# A nanobody against a bacterial PEP-CTERM/exosortase system-associated acyltransferase

The surface covered by the binder in this study was a patch of beta strands, with neighbouring helices and loops, on a bacterial PEP-CTERM/exosortase system-associated acyltransferase. It offered a mixture of charged, polar and hydrophobic side chains.

Target sequence: MLSVSNTMISKSIENNVKLIDAYNYWFDVVPVDTIKLLEEAYRLRYQVYCKENNFETPDAFPDDCETDEFDTRSVHSLLFDRLSRSFVGTVRIILPQRYTPGRSFPIQNICSHPLLADRKLGCTQAAAEISRFAISKEYRRKAEDYRITGASSSYLHERLPVSKELIMPCITLGLIKAIMQMSVEHGITELFAVMEPALLRLLSRFSIYFRPIGPLVDYHGMRQPCYSNIETLMDRVRKERIDVWEVITDEGRLLKRQERAVHFCT

The binder was a nanobody (VHH) of 116 residues, with three variable loops called CDR1, CDR2 and CDR3.

Starting sequence: EVKLVESGGGLVQPGGSLRLSCAASGSTSDLFFMGWYRQTPGKQRDLVADISRYGNIVYGDSVKGRFTISRDNTKNTVYLQMNSLKPEDTAVYYCYGSTLDTDKYWGQGTQVTVSS

A model of the two together, with the target as the first chain:
């Protein structure tokens, strides 16, 4: 009987796959540009925030669609698992208000910082707040089960078997790619978030740094108000983790479109 | 219903090039993935290349670096540029399209033959 460990070592060596190729094999960013896709994003948010984490009460959402007042001026993306053909995550960015007095972003109600001053944010119209960064544990588990138990007939899965250790990082990076894609499309250069400290630590392992701009707050659990400038963020990721940079910038293609869009802002 | 029509197959010498096209018609707004599979007699269809509506691409290992897939969403057309062709690339090439659900649509196939 051959040793299982020798077989696994040989298979590991044969599967020397670049991160960008693994990501593209497993996942796709799906911009929410239809009502059907918007409902998918709202149902995934319901699954995460109402059923898995109890951040919101289910009784407030009788159609199993978690929504709030910021959705009408937000853009959304879903992360699609190509193998199981299901959505495993979603994220939105709240866009700045135009021609309406008042605060643009929820973070301004819980954090005071010069970067959040109304004059600075209103002047550039290039800021957004990331929110609803959600990965369903249950949907991810179903997608992983599909890879193990019943979906071996997919030629994609058999040809490029990505280890389970890469799946969760790729989901996170796919949602960051979605944020970059939405940001370029809408001329956004400054990102705010009120983020779980665990997500901040995970992102820092990928050289994706958001700077704390205030103390921790109780905002659906203890959360860190934070900020990043996209150009500075991407320059650091490129220097420190080129493999991550390739995923989140679509091998740099997204940054070329952003440079063209920003020139008219000043 | 989606209908897929391939063109561009044929006979070519080793080291040569061909360009395949596949036009989709019908209810094409639901096509998220388009791409190419190929099949030799007695074998299962193998992925050649796949591209999403938003430009994410997967290549089969044997064609990576030699083949280029592209997609024009306004024409609902996918293209496969095949360079540095080898005899091993001889197969029937099938266009396919897929929704985000599991619906798949197949073209009739086009023969590519690489020989001297």
């Amino acid at each position: 009987m051959l040793s299982v460990s020798n077989t696994m070592i040989s298979k590991s060596i044969e599967n020397n796959v670049k991160l960008i190729d693994a990501y593209n094999y497993w996942f796709d960013v799906v911009p929410v540009d239809t009502i059907k896709l918007l409902e998918e994003a709202y149902r995934l948010r319901y699954q995460v925030y109402c059923k898995e984490n109890n951040f919101e009460t289910p009784d407030a959402f009788p159609d199993d669609c978690e929504t709030d007042e910021f959705d009408t001026r937000s853009v959304h993306s879903l992360l699609f698992d190509r193998l199981s053909r299901s959505f495993v995550g979603t994220v939105r960015i709240i866009l700045p208000q135009r021609y309406t007095p008042g605060r643009s972003f929820p973070i301004q109600n819980i954090c005071s910082h010069p970067l959040l001053a109304d004059r600075k944010l209103g002047c550039t119209q290039a800021a957004a707040e990331i929110s609803r960064f959600a990965i369903s544990k249950e949907y991810r588990r179903k997608a992983e089960d599909y890879r193990i138990t019943g979906a071996s007939s997919s030629y994609l899965h058999e040809r490029l078997p990505v280890s389970k250790e890469l799946i969760m990082p790729c989901i996170t990076l796919g949602l960051i790619k979605a944020i970059m894609q939405m940001s370029v499309e809408h001329g956004i250069t400054e990102l705010f978030a009120v983020m779980e400290p665990a997500l901040l630590r995970l992102l820092s392992r990928f050289s994706i740094y958001f700077r704390p701009i205030g103390p921790l707050v109780d905002y659906h659990g203890m959360r860190q108000p934070c900020y990043s400038n996209i150009e500075t963020l991407m320059d650091r990721v490129r220097k420190e983790r080129i493999d991550v940079w390739e995923v989140i910038t679509d091998e740099g293609r997204l940054l070329k479109r952003q440079e063209r869009a920003v020139h008219f802002c000043t | 219903e989606v209908k897929l029509v391939e063109s561009g197959g044929g006979l070519v010498q080793p080291g040569g090039s061909l360009r395949l096209s596949c036009a989709a018609s019908g209810s094409t707004s639901d096509l998220f993935f388009m791409g190419w599979y190929r099949q030799t007699p007695g074998k299962q269809r193998d992925l050649v290349a796949d591209i999403s509506r938003y430009g994410n691409i997967v290549y089969g290992d044997s064609v990576k670096g030699r083949f280029t897939i592209s997609r024009d969403n306004t024409k609902n057309t996918v293209y496969l540029q095949m360079n540095s062709l080898k005899p091993e690339d001889t197969a029937v090439y099938y266009c396919y399209g897929s929704t985000l659900d599991t619906d798949k649509y197949w073209g009739q196939g086009t023969q590519v033959t690489v020989s001297s």

Numbering ran sequentially along each chain and followed no antibody scheme. Each candidate was made from the best design so far, called the baseline, and compared with it. All structures and shifts in binding were computed by a model, and none was measured.

## 1. Valine in place of Phe32, isoleucine in place of Asn56

Benchmarked against the starting design, the candidate with valine in place of Phe32 in CDR1 and isoleucine in place of Asn56 in CDR2 ranked lower for predicted binding.

Neither design could be placed reliably on the target, so no contacts explained the result. One change removed an aromatic ring and the other a hydrogen-bonding amide, but their effects could not be separated. The starting design remained the baseline.

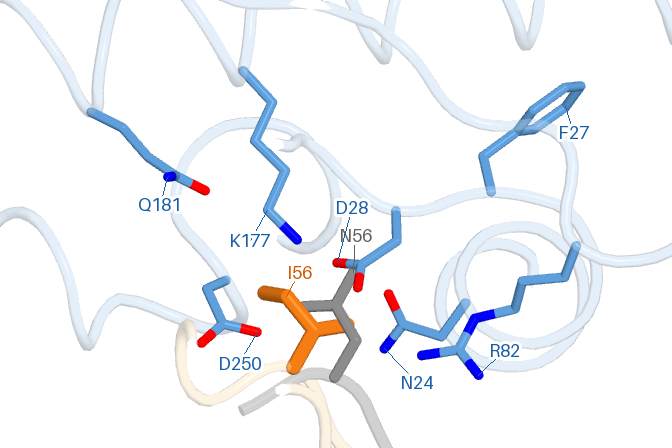
Isoleucine in place of Asn56, with the old side chain gray, the new one orange, and target residues including Asn24, Asp28 and Arg82 blue. In every panel, a dashed line is a polar contact in that particular model; the text goes by what most predictions agree on, which may be fewer bonds.

## 2. Threonine in place of Ser98

When the candidate with threonine in place of Ser98 in CDR3 was set against the baseline, its computed binding was inferior.

Threonine keeps serine's hydroxyl and adds a methyl group close to the backbone. With the binding geometry uncertain before and after, the cost of that addition could not be traced to a contact. The change was dropped.

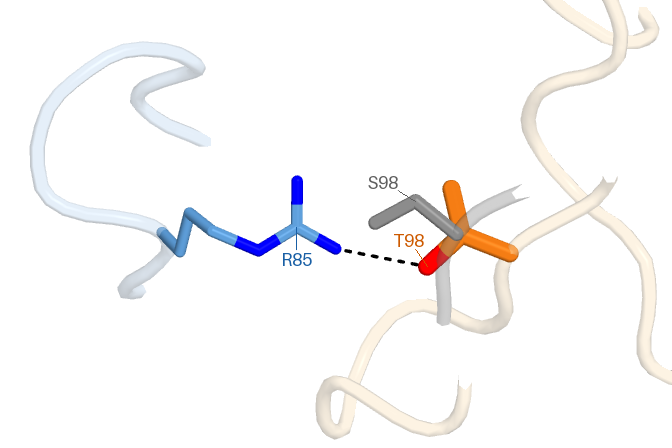
Threonine in place of Ser98, shown with target Arg85.

## 3. Tryptophan in place of Phe32

Tryptophan in place of Phe32 in CDR1 left the nanobody a stronger predicted binder.

The phenylalanine's contacts were unknown, but the complex could now be modelled with confidence. Trp32 lay against target Val30 and Pro31 and formed a hydrogen bond with target Asp28. Tryptophan combines a broad ring system with an NH donor, which probably suited a spot where nonpolar residues adjoined a carboxylate. This candidate became the baseline.

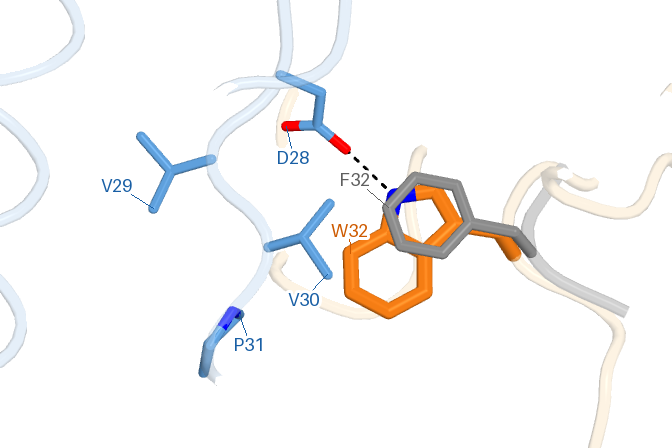
Tryptophan in place of Phe32, shown with target Asp28, Val29, Val30 and Pro31.

## 4. Asparagine in place of Val58

Against the target, the candidate with asparagine in place of Val58 in CDR2 was predicted to perform worse than the baseline.

Val58 had rested against target Asn24, on a helix, and after the change the binder's position became uncertain. A compact nonpolar side chain may have fitted there better than an amide, which is costly to remove from water. Valine was retained.

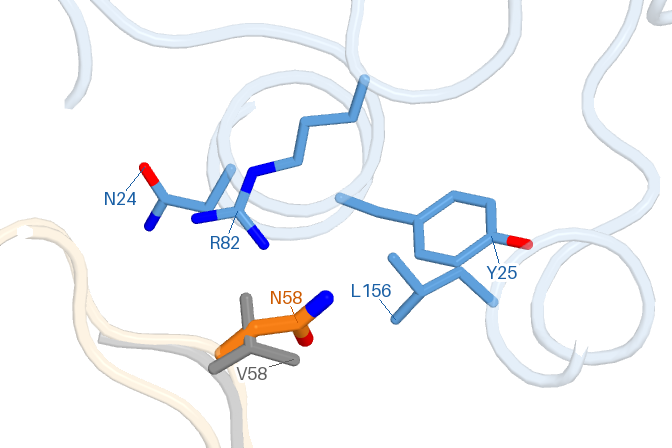
Asparagine in place of Val58, shown with target Asn24, Tyr25 and Arg82.

## 5. Aspartate in place of Ser52, phenylalanine in place of Tyr54

Compared with the baseline, the candidate with aspartate in place of Ser52 and phenylalanine in place of Tyr54, both in CDR2, ranked far lower for predicted binding.

Ser52 had been hydrogen-bonded to target Asp28, while Tyr54 had leaned on target Pro31. The candidate yielded no dependable arrangement. Repulsion between the new aspartate and target Asp28 was a plausible cause, although the loss of the tyrosine hydroxyl could also have contributed. Neither change was kept.

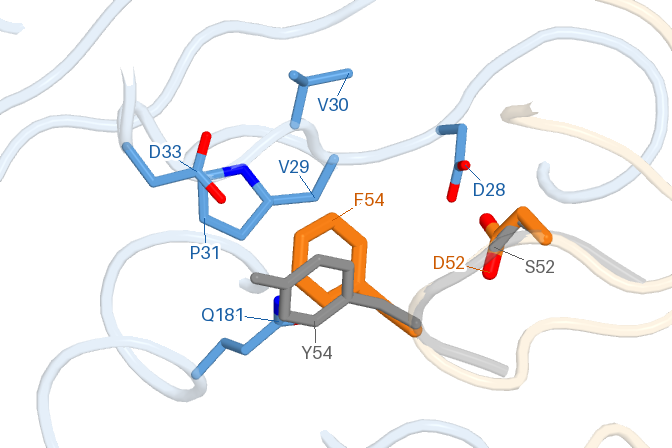
Phenylalanine in place of Tyr54 and aspartate in place of Ser52, overlaid on the earlier design's pose, with target Asp28, Val30 and Pro31.

## 6. Aspartate in place of Asn56

Set against the baseline, the candidate with aspartate in place of Asn56 in CDR2 showed far inferior modelled binding.

Asn56 had sat against target Asp28 and shared a hydrogen bond with it. Aspartate has nearly the same shape, but it carries a negative charge and lacks the amide donor. The model could no longer settle on a placement, probably because an attraction had become a repulsion. Asparagine stayed.

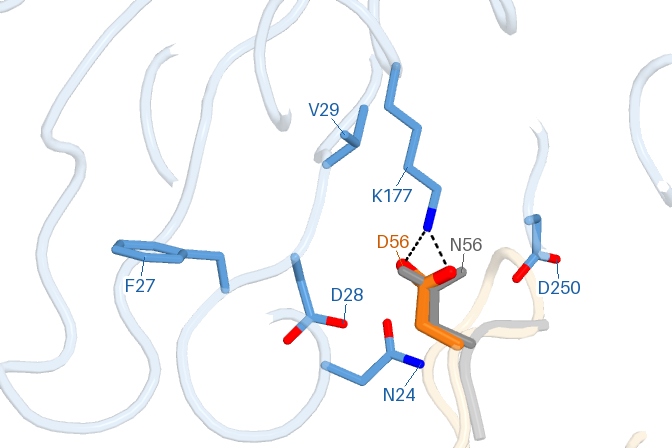
Aspartate in place of Asn56, shown with target Asn24, Phe27 and Asp28.

## 7. Histidine in place of Phe33

Histidine in place of Phe33 in CDR1 made the nanobody a far weaker binder in the prediction.

Phe33 had nestled against target Asp28, Phe80 and Arg82, whereas the histidine's contacts could not be assigned reliably. Its smaller, more polar ring presumably made a poorer partner for the target's phenyl ring and the carbon chain of its arginine. The baseline was unchanged.

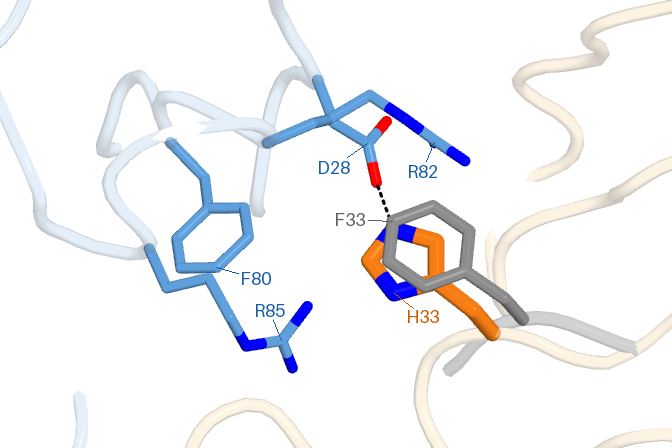
Histidine in place of Phe33, shown with target Asp28, Phe80, Arg82 and Arg85.

## 8. Serine in place of Tyr54, aspartate in place of Thr102

With serine in place of Tyr54 in CDR2 and aspartate in place of Thr102 in CDR3, the candidate was predicted to perform far better than the baseline.

Position 54 exchanged its contact with target Pro31 for a hydrogen bond to target Asp28. Thr102 had only grazed target Arg85, but Asp102 pressed against it and formed a salt bridge, a close pairing of opposite charges.

Other binder residues changed partners too. Asn56 gave up its hydrogen bond to target Asp28, bonded instead to target Asn24 and Arg82, and settled against Asn24. Phe33 lost contact with target Asp28, and Val58 with target Asn24. Both new side chains looked chemically well matched, but neither was tested alone, so the credit belonged to the pair. Both entered the baseline.

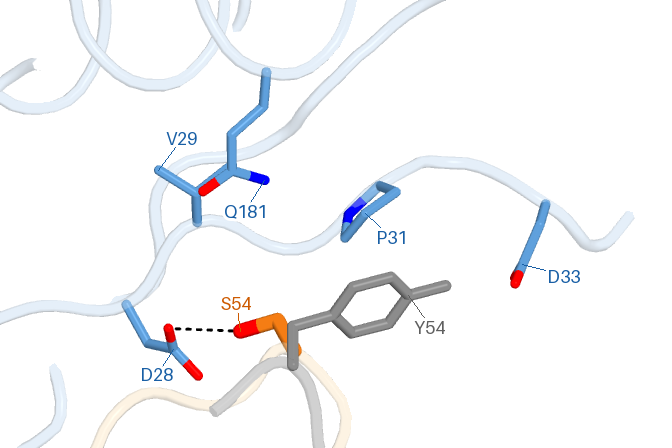
Serine in place of Tyr54, shown with target Asp28, Val29 and Pro31.

## 9. Tyrosine in place of Ser52

Benchmarked against the new baseline, the candidate with tyrosine in place of Ser52 in CDR2 ranked far lower for computed binding.

The serine's hydrogen bond to target Asp28 disappeared. Tyrosine lay against target Asp28 and Arg82, with hydrogen bonds to Arg82 and the backbone of target Asn24. Binder Val58 regained contact with that asparagine, but binder Asn56 lost its packing against Asp28 and its bond to Arg82.

The ring apparently disturbed more than its new contacts repaid. Together with the earlier aspartate, this suggested that position 52 suited a small, neutral donor, and serine was retained.

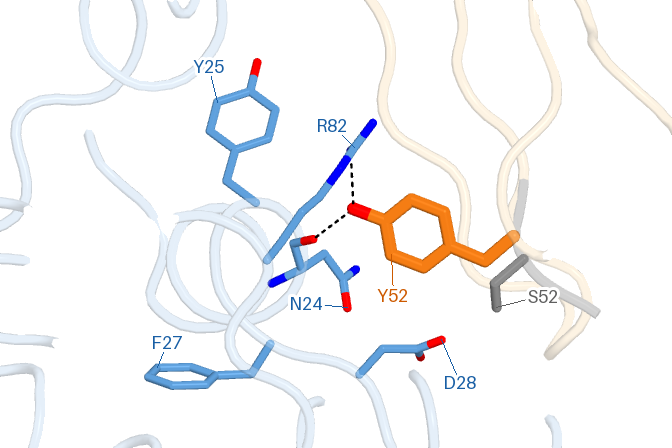
Tyrosine in place of Ser52, shown with target Asn24, Asp28 and Arg82.

## 10. Arginine in place of Ile57

When the candidate with arginine in place of Ile57 in CDR2 was set against the baseline, its predicted binding was superior.

Ile57 had merely brushed target Asn24. Arg57 reached target Arg253 and lay against it, while binder Val58 recovered its contact with target Asn24. Bringing positive charges together is usually unfavorable, but arginines can stack their flat ends, and the added packing may have outweighed the repulsion. The change was carried forward.

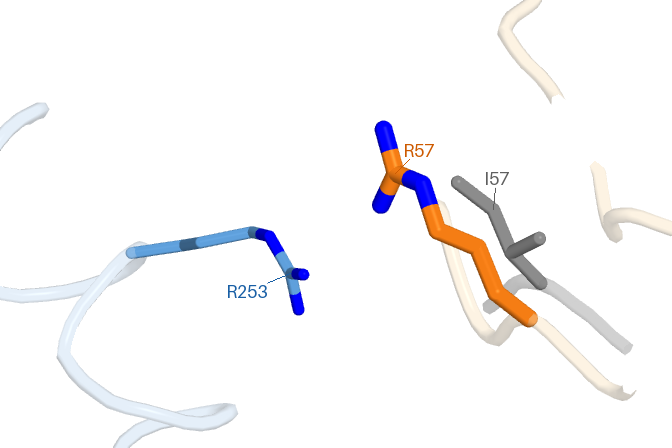
Arginine in place of Ile57, shown with target Arg253.

## 11. Isoleucine in place of Thr99

Isoleucine in place of Thr99 in CDR3 left the nanobody a weaker predicted binder.

Either residue used its backbone to form a hydrogen bond with target Arg85, so the local contacts did not explain the decline. Elsewhere, binder Asn56 lost its bond to target Arg82, though that need not have been the cause. Threonine stayed.

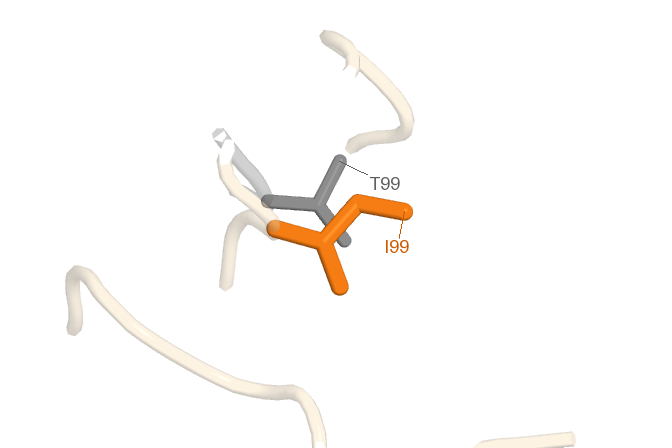
Isoleucine in place of Thr99, with no target residue near enough to be drawn.

## 12. Glutamate in place of Asp50, tyrosine in place of Leu100

The candidate with glutamate in place of Asp50 in CDR2 and tyrosine in place of Leu100 in CDR3 performed far worse than the baseline in the model.

Glu50 preserved the salt bridge to target Arg82. Tyr100 kept the leucine's contacts with target Val30 and Phe80 and extended to target Leu37 and Phe87. However, binder Asn56 lost its bond to target Arg82, and binder Arg57 no longer rested on target Arg253. The larger side chains may have shifted the fit, but neither could be blamed individually. Both were discarded.

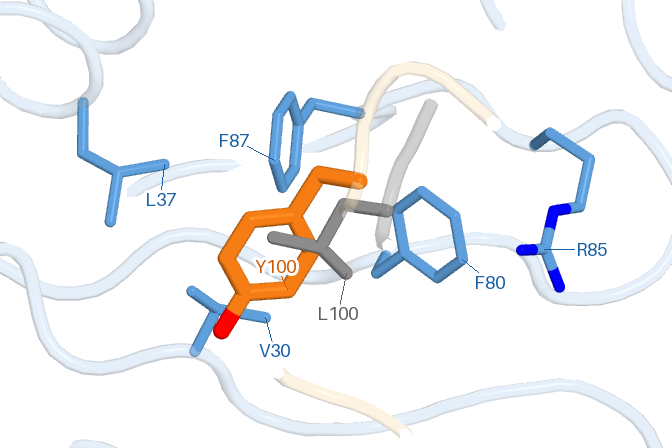
Tyrosine in place of Leu100, shown with target Val30, Leu37, Phe80 and Phe87.

## 13. Tyrosine in place of Gly55

Compared with the baseline, the candidate with tyrosine in place of Gly55 in CDR2 ranked about equally for predicted binding.

Glycine had scarcely reached target Asp250, and tyrosine only skimmed that residue and target Arg257. Binder Asn56 gained a hydrogen bond to target Asp28 and lost its bond to target Arg82, while binder Ser54 let go of Asp28. These exchanges may have roughly cancelled, with the ring adding little. Glycine was kept.

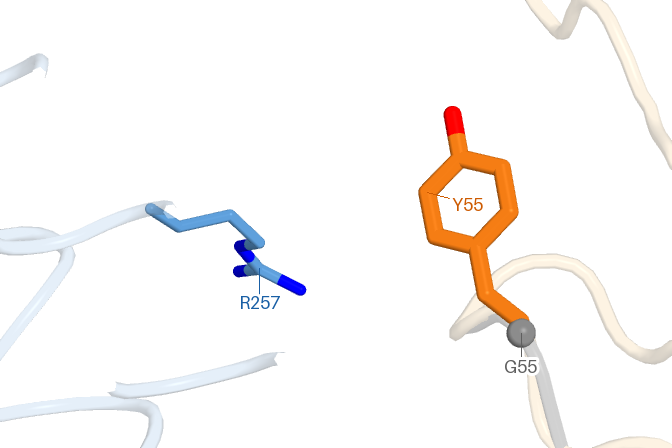
Tyrosine in place of Gly55, shown with target Arg257.

## 14. Aspartate in place of Ser98

Set against the baseline, the candidate with aspartate in place of Ser98 in CDR3 was nearly indistinguishable in computed binding.

A glancing contact with target Arg85 became a salt bridge. However, binder Lys104 now had its positive charge near that arginine, and binder Asn56 lost its bond to target Arg82. These costs may have offset the gain, or Arg85, already paired with binder Asp102, may have had little more to offer. The change was not adopted.

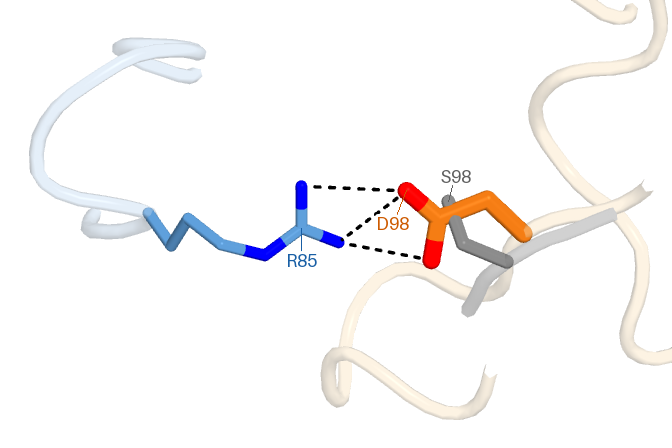
Aspartate in place of Ser98, shown with target Arg85.

## The resulting design

The best design was candidate 10, whose predicted binding was far better than that of the start. It carried tryptophan in place of Phe32, serine in place of Tyr54, arginine in place of Ile57 and aspartate in place of Thr102, and its interface was modelled with confidence.

Final sequence: EVKLVESGGGLVQPGGSLRLSCAASGSTSDLWFMGWYRQTPGKQRDLVADISRSGNRVYGDSVKGRFTISRDNTKNTVYLQMNSLKPEDTAVYYCYGSTLDDDKYWGQGTQVTVSS

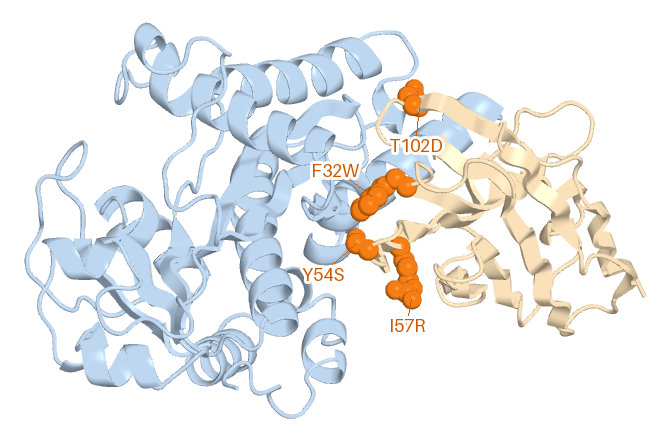
The whole final complex, with the target pale blue, the binder pale orange and the side chains that differ from the start as orange spheres.

## What the target wanted from a binder

Around target Asp28, the predictions favored neutral hydrogen-bond donors: tryptophan at binder position 32, which also covered target Val30 and Pro31, and serines at 52 and 54. Beside them, binder Asn56 linked target Asn24, Arg82 and the backbone of Phe27. Its bond to Arg82 seemed dispensable, since some candidates lost it and ranked about the same.

Nonpolar packing came from binder Phe33 against target Phe80 and Arg82, Leu100 against target Val30 and Phe80, and Val58 against target Asn24 and Tyr25. Arginine was preferred to isoleucine at binder position 57, as was threonine at 99. The binder's acids faced positive partners, with Asp50, Asp101 and Asp102 meeting target Arg82, Lys36 and Arg85, respectively, while framework Lys64 paired with target Asp21. None of those salt bridges was tested in isolation.

The predictions argued against acids facing target Asp28, bulk at binder position 52, more polar residues at 33 or 58, and enlarging 50 and 100 together. They favored a binder that surrounded the target's aspartate with well-fitting donors and preserved the nonpolar packing beside it.